Interviewer: What is the target, and where does the binder sit?

Designer: It is isochorismate synthase from Gammaproteobacteria. A 67-residue minibinder is modelled pairing with one of its strands and reaching neighbouring helices and loops. Structures and outcomes alike come from computation, with nothing measured at the bench.

Interviewer: The target sequence is: MEIELAQEIDCQEIINNLRLQNAGGYHFSLPLPDGSILLGASPELLIRKHGDLIHSQPLAGSICRHSDIEQDRVHAGQLFDSDKDLREHRMVVDDIQHHLSPHCHYLHVPDAPSLLSTDTMWHLSTSIRGELRQPETSVIQLACLLHPTPALCGTPTAAARRLIAELEPYDRGVFSGIVGWCDANGDGEWAIAIRCGIVRHKSVRFFAGAGIVEGSEPQKEWEEVTGKLGTMLRAFGLQTESV

The starting binder, our first template, is: SRWRNKVERAEALINGESQPVEKTKGNRYGDFLPPLPPGKTYNLKVIFRAKNGRQQIDTVRITKPEQ

Predicted starting complex, target first:
Amino acid sequence: MEIELAQEIDCQEIINNLRLQNAGGYHFSLPLPDGSILLGASPELLIRKHGDLIHSQPLAGSICRHSDIEQDRVHAGQLFDSDKDLREHRMVVDDIQHHLSPHCHYLHVPDAPSLLSTDTMWHLSTSIRGELRQPETSVIQLACLLHPTPALCGTPTAAARRLIAELEPYDRGVFSGIVGWCDANGDGEWAIAIRCGIVRHKSVRFFAGAGIVEGSEPQKEWEEVTGKLGTMLRAFGLQTESV
Amino acid sequence: SRWRNKVERAEALINGESQPVEKTKGNRYGDFLPPLPPGKTYNLKVIFRAKNGRQQIDTVRITKPEQ
């Protein structure tokens, strides 16, 4: 989605709104090589490293929040019982476990996901924690080992990857990326670049695409995309009514 | 290492091409890594430089199969 506003976009105001509206997320405002600004509030930790301690928290599988408390509880239950979303989530968790296990003395991977809420979404969440065999292994090395995850590319089928690349090749560049920080000790924190947008002068491009899975229902995919766009639309003051 | 207090700047390169990084709170350096097309080898280098000329280089070689 691309929107042109009447005036130059004040990125500091937008990042302040994102922080206030998304206290538990990973907030960023970062210049890109082409002079645009990438800003957002990602709910999904790819990898954090401090010394020998690592943490990854995948959020594959999601459903929109509801303003009515009872309907919101129904939505959370639907997600937690969804075979489609549980399968999608397991693929991501298994991939992370596969890549991290050789580098760790210890890696704890919970047997089942938990529910995590943001202002707009419920997510299936798995908190993966471990201890590196070699504390010298940098967060950048770990981030590159894990990225991209299966959820970022859709299913691992060639057809799904071709469809995504053909429809939105420029948007896929940012949508499939990661954002974070590192230091000289090899420590850092990297999040999936979702719930974000690229700002240039008066224009902003939002990214919220859903995973493409064989047998996915288009109406549910549209609802998921709409819920994900809510984070950025709210920060820009473009969404005043509940969706 | 005591790099946190003495690092003056950082540089990131992908296959020798410079990428902008932004110094954030403390000695942290923010960056965005785009997805890398499969079937190629990528050399990512992050260089931290101190005022006294000392360097710390973090190098990652990435090869993603086409499948």

Binder Phe32, on the pairing strand, nestles among target Leu32, Leu38, Val174 and Ile178. Does F32A improve complementarity?

Designer: No, predicted binding worsens. The candidate has no reliable placement, probably because alanine leaves that hydrophobic pocket underfilled.

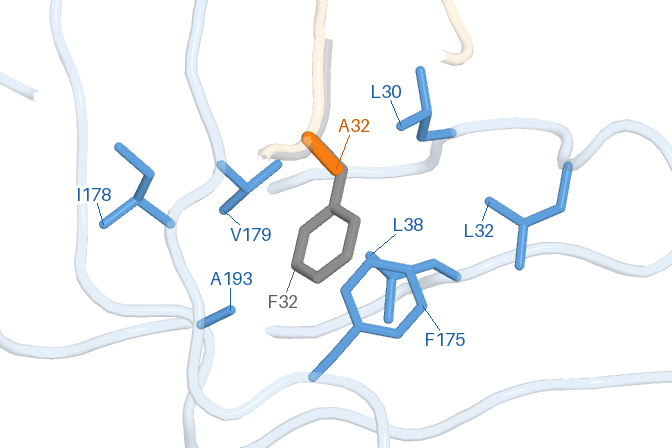
F32A near target Leu32, Leu38 and Ile178, with the old side chain gray, the new orange and target residues blue. Only one of the repeated predictions is pictured each time, with dashes for its possible hydrogen bonds; some don't hold up in repeat predictions, and the text doesn't count them.

Interviewer: On the same strand, binder Arg28 lies against target Trp181. Is R28F better, worse or the same?

Designer: Far worse, by prediction. No convincing complex forms; perhaps a rigid ring fits poorly beside that tryptophan.

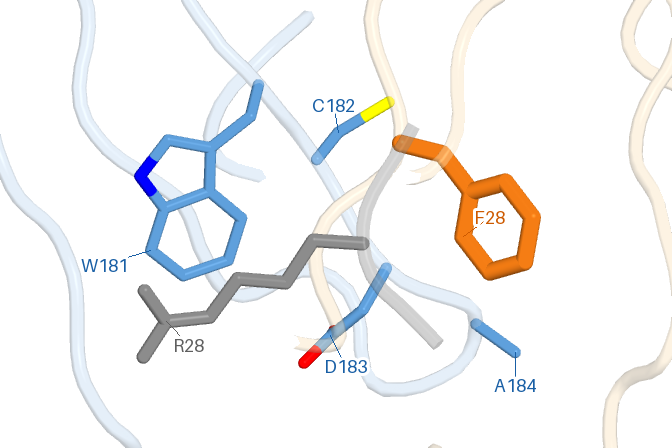
R28F overlaid on the template's pose, near target Trp181 and Cys182.

Interviewer: Binder Asp58, on the last strand, hydrogen-bonds to target Ser138. Is the D58I candidate a weaker or stronger partner?

Designer: Much stronger, the prediction suggests, and it becomes the template. The binder shifts: Ile58 meets target Ala184, its Tyr29 reaches target Ile140, and its Pro20 leaves target Pro33. Removing a charge beside this largely nonpolar patch may make burial easier.

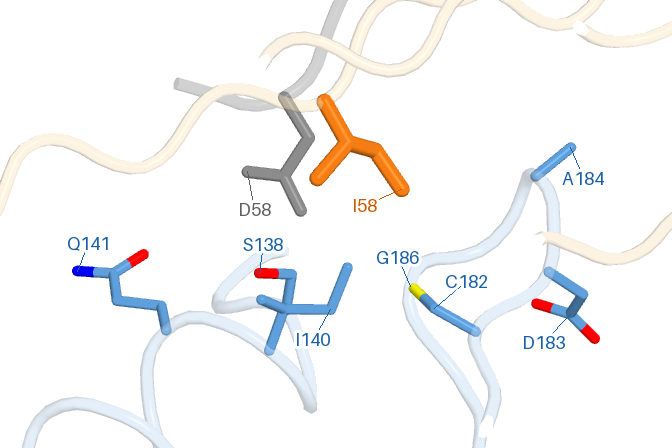
D58I near target Ser138, Ile140 and Ala184.

Interviewer: Binder Pro37 sits in a loop without lasting target contact. What's P37E likely to do to binding?

Designer: It is expected to enhance it, so the swap stays. Glu37 finds no steady partner either, but binder Arg2 gains a salt bridge to target Asp187, and binder Pro34 and Pro35 engage target His147 and Pro148. The benefit seems indirect, possibly through a freer loop.

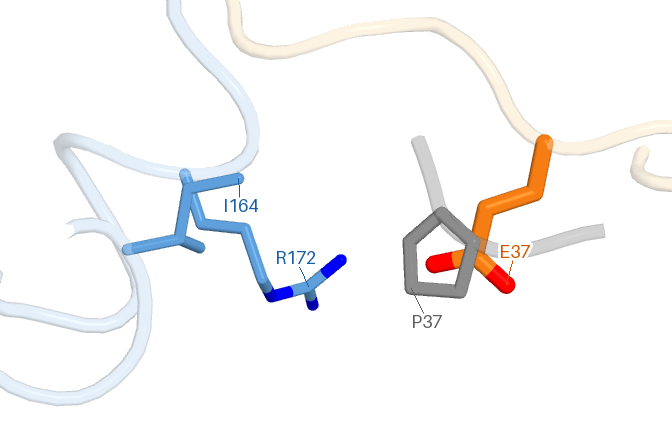
P37E near target Ile164 and Arg172.

Interviewer: Binder Glu22, on a strand, rests against target Pro31. Evaluate the effect of E22L on affinity.

Designer: No discernible effect on computed affinity, so glutamate stays. Leucine makes no lasting contact, and binder Pro35 leaves target Pro148, suggesting both lost contacts are dispensable.

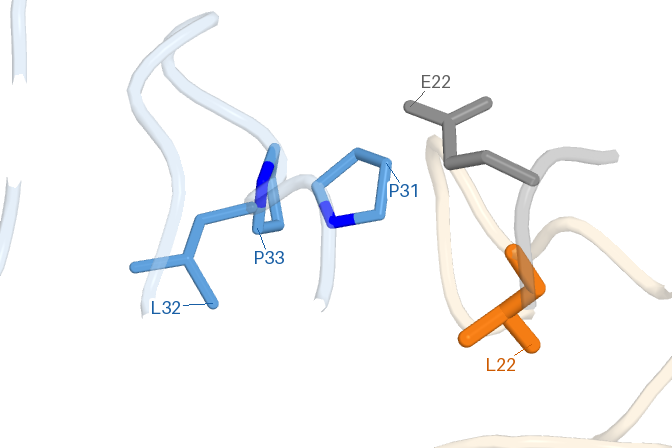
E22L near target Pro31, Leu32 and Pro33.

Interviewer: Binder Lys64, on the last strand, hydrogen-bonds to the target backbone at Cys144, Leu145 and His147. Does K64Q help or hurt?

Designer: Neither, as modelled, and the template keeps lysine. Glutamine only grazes target Pro148, and binder residues 34 to 36 lose contacts, while binder Tyr29 gains target Trp190. The contacts don't readily explain why the losses cost so little.

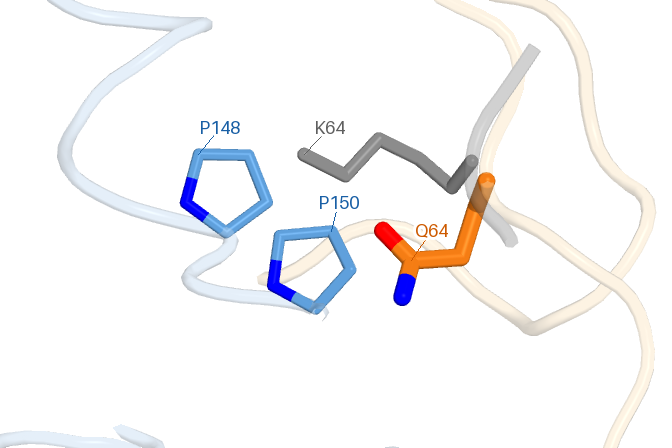
K64Q near target Pro148 and Pro150, with the template overlaid on the new pose.

Interviewer: Binder Lys23, on a strand, has no steady partner. Binder Leu33 pairs backbones with target Ile178 and touches target Trp190. Do K23Q and L33V together improve complementarity?

Designer: No, predicted binding worsens greatly. Val33 retains those contacts, but the binder shifts, losing hydrogen bonds from its Pro34 to target His147 and its Lys64 to target Cys144. The shorter, beta-branched valine might reseat the strand, though neither swap can be blamed alone.

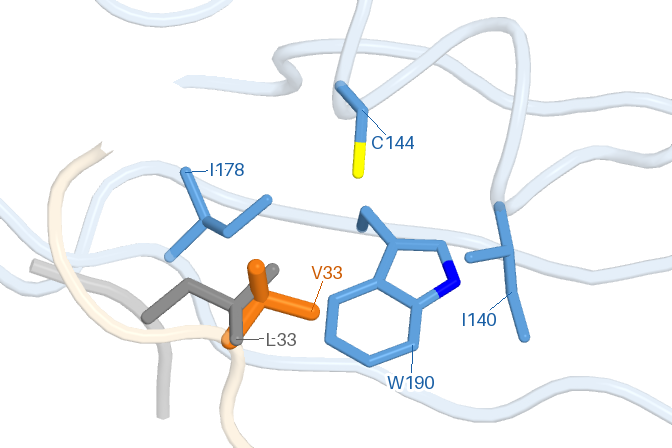
L33V near target Ile140, Cys144, Ile178 and Trp190.

Interviewer: Binder Trp3, in the opening loop, touches target Ala184 and makes a backbone hydrogen bond to target Asn185. Is W3T better, worse or the same?

Designer: Worse, in the prediction. Threonine holds no steady contact, and binder Arg2 loses its salt bridge to target Asp187. The large ring probably anchors this end of the chain.

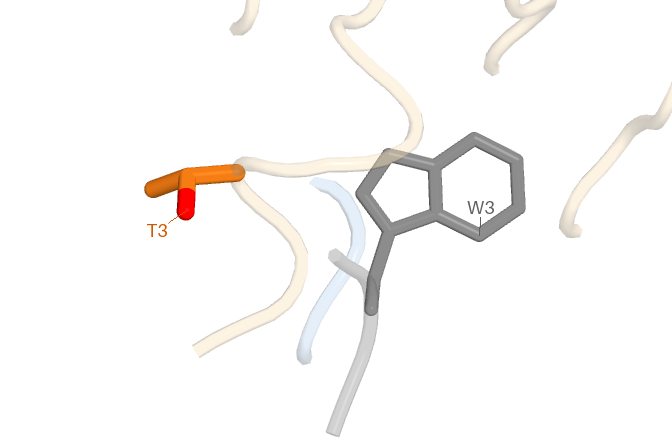
W3T with the template overlaid on the new pose and no target residue close enough to draw.

Interviewer: Back to binder Arg28, against target Trp181. Does R28D make a weaker or stronger partner?

Designer: Much weaker, it appears from the computation, with no dependable placement. A carboxylate may be unwelcome beside the electron-rich ring and nearby target Asp183.

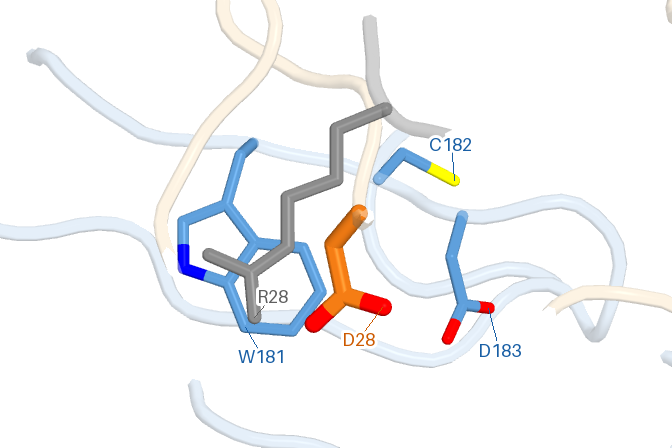
R28D overlaid on the template's pose, near target Trp181 and Asp183.

Interviewer: Binder Phe32 now touches target Leu38, Tyr170, Gly177 and Ala193. What's F32L likely to do?

Designer: Likely nothing to predicted binding, so phenylalanine stays. Leucine settles against target Leu38, Gly173 and Val174. Set beside alanine, this suggests the pocket needs hydrophobic bulk but can do without a ring.

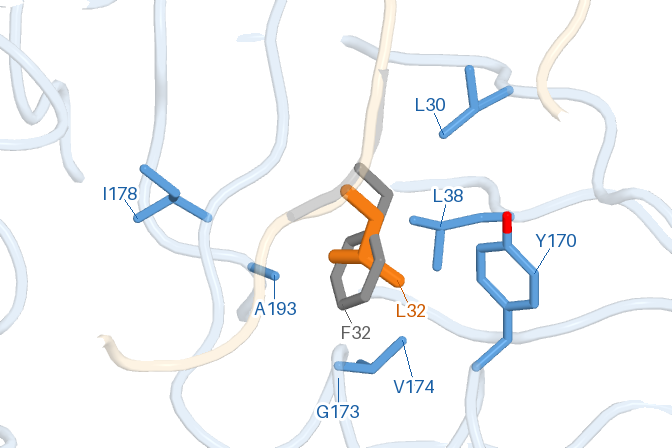
F32L near target Leu38, Tyr170, Gly173 and Val174.

Interviewer: Binder Phe48, on another strand, covers target Cys182, Asp183 and Ala184. How does F48R affect affinity?

Designer: Computed affinity decreases sharply, and the binder's position becomes uncertain. Arginine probably replaces snug ring packing with a charge that is costly to bury, even near an aspartate.

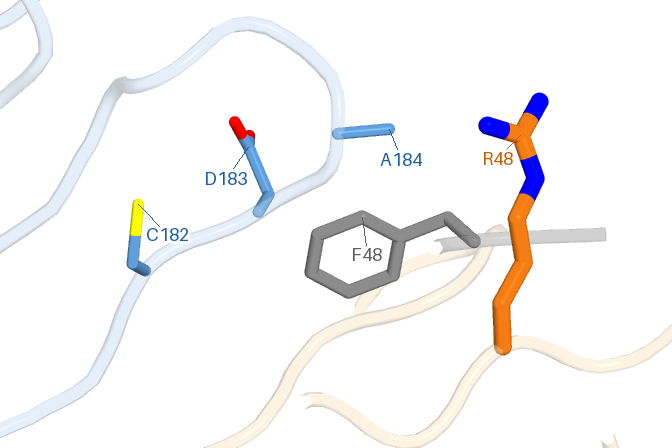
F48R near target Cys182, Asp183 and Ala184.

Interviewer: Binder Gln56, on the last strand, also touches target Ala184. Does Q56I help or hurt?

Designer: It hurts predicted binding badly, leaving no trustworthy pose. Isoleucine's branching may fit less well than flexible, polar glutamine, but the contact alone doesn't explain so large a loss.

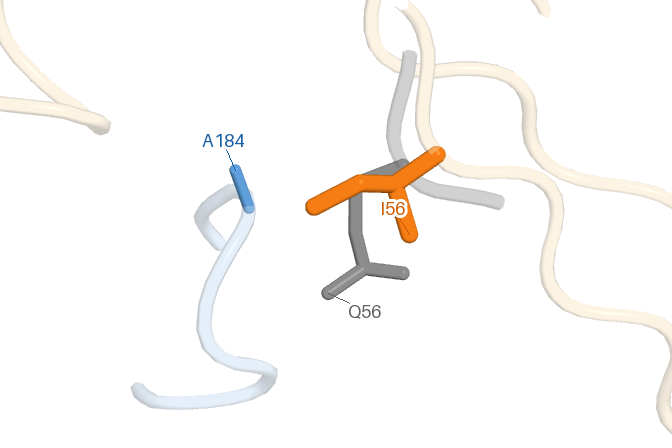
Q56I overlaid on the template's pose, near target Ala184.

Interviewer: Binder Pro35, in the loop after the pairing strand, sits against target Pro148 and Ser176. Does P35L improve the fit?

Designer: No, modelled binding worsens greatly, and no clear arrangement emerges. Leucine may give up proline's rigidity without offering a shape that suits this surface.

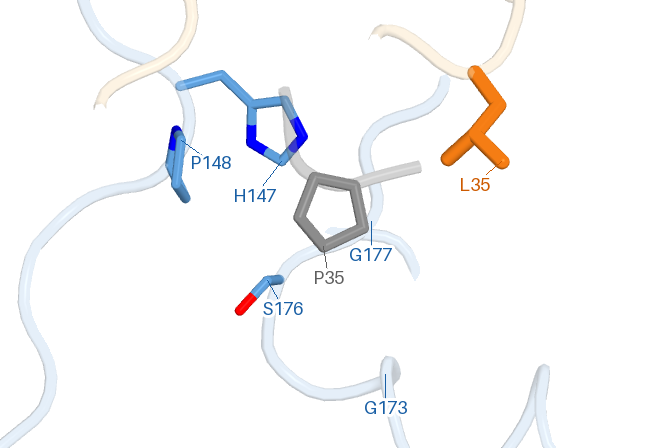
P35L overlaid on the template's pose, near target Pro148 and Ser176.

Interviewer: Binder Asp31 pairs backbones with target Gly180, while binder Pro35 still meets target Pro148 and Ser176. Is D31L with P35Y better, worse or the same?

Designer: Better, as predicted, and both swaps join the template. Leu31 keeps the pairing and adds packing against target Trp190, while Tyr35 retains proline's partners. Binder Pro20 and Glu22 also gain contacts along target residues 30 to 32, though some packing elsewhere is lost. Added hydrophobic contact at 31, a flat ring at 35, or both could be responsible.

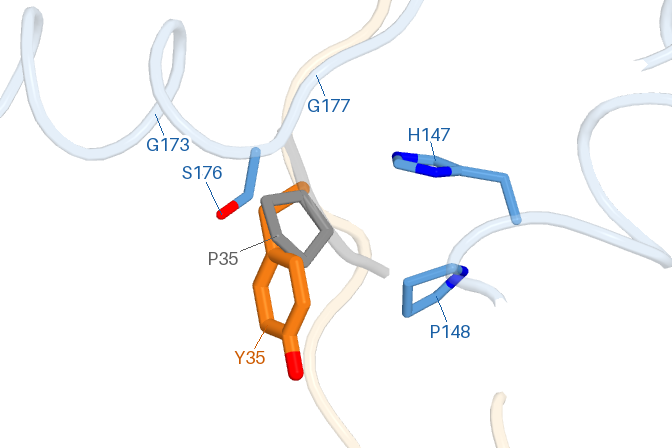
P35Y near target His147, Pro148 and Ser176.

Interviewer: Binder Arg28 still leans on target Trp181. Is the R28S candidate weaker or stronger?

Designer: Apparently neither, by prediction, so arginine stays. Serine also touches the tryptophan, suggesting that, at least in this template, the position needs neither length nor positive charge.

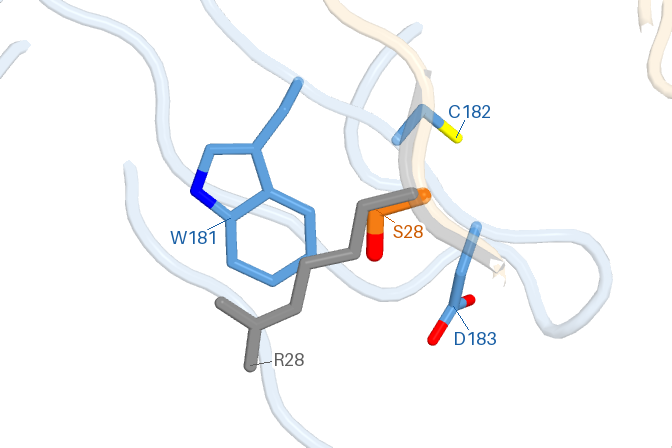
R28S near target Trp181, Cys182 and Asp183.

Interviewer: Which candidate ranks best overall?

Designer: The one carrying D31L, P35Y, P37E and D58I, predicted to bind far better than the start. Its sequence is: SRWRNKVERAEALINGESQPVEKTKGNRYGLFLPYLEPGKTYNLKVIFRAKNGRQQIITVRITKPEQ

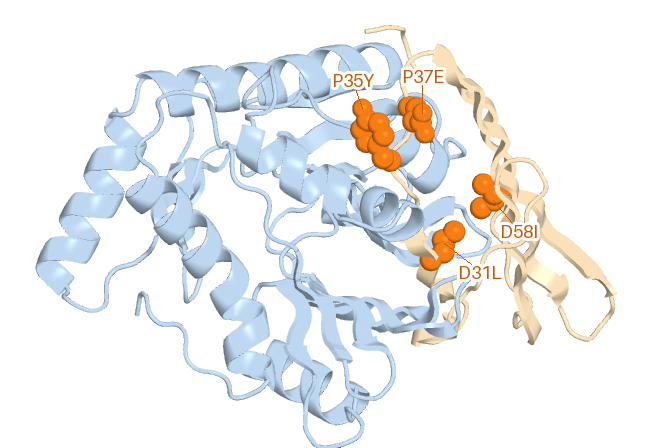
The final complex, with the target pale blue, the binder pale orange and side chains changed from the start as orange spheres.

Interviewer: What does this target want from a binder?

Designer: The predictions favor a strand whose residues 29, 31 and 33 pair backbones with target Cys182, Gly180 and Ile178. On the binder, they favor phenylalanine or leucine in the pocket at 32, aromatic Trp3 and Phe48 beside target Ala184, and isoleucine over aspartate at 58. Glu37 seems to help indirectly, and Leu31 with Tyr35 is favored as a pair. Binder positions 22 and 64 tolerate leucine and glutamine respectively, while 28 accepts arginine or serine.

They disfavor phenylalanine or aspartate at 28, alanine at 32, threonine at 3, arginine at 48, leucine at 35, isoleucine at 56, and K23Q combined with L33V. Extra hydrophobicity appears to pay only where the side chain's shape suits the surface.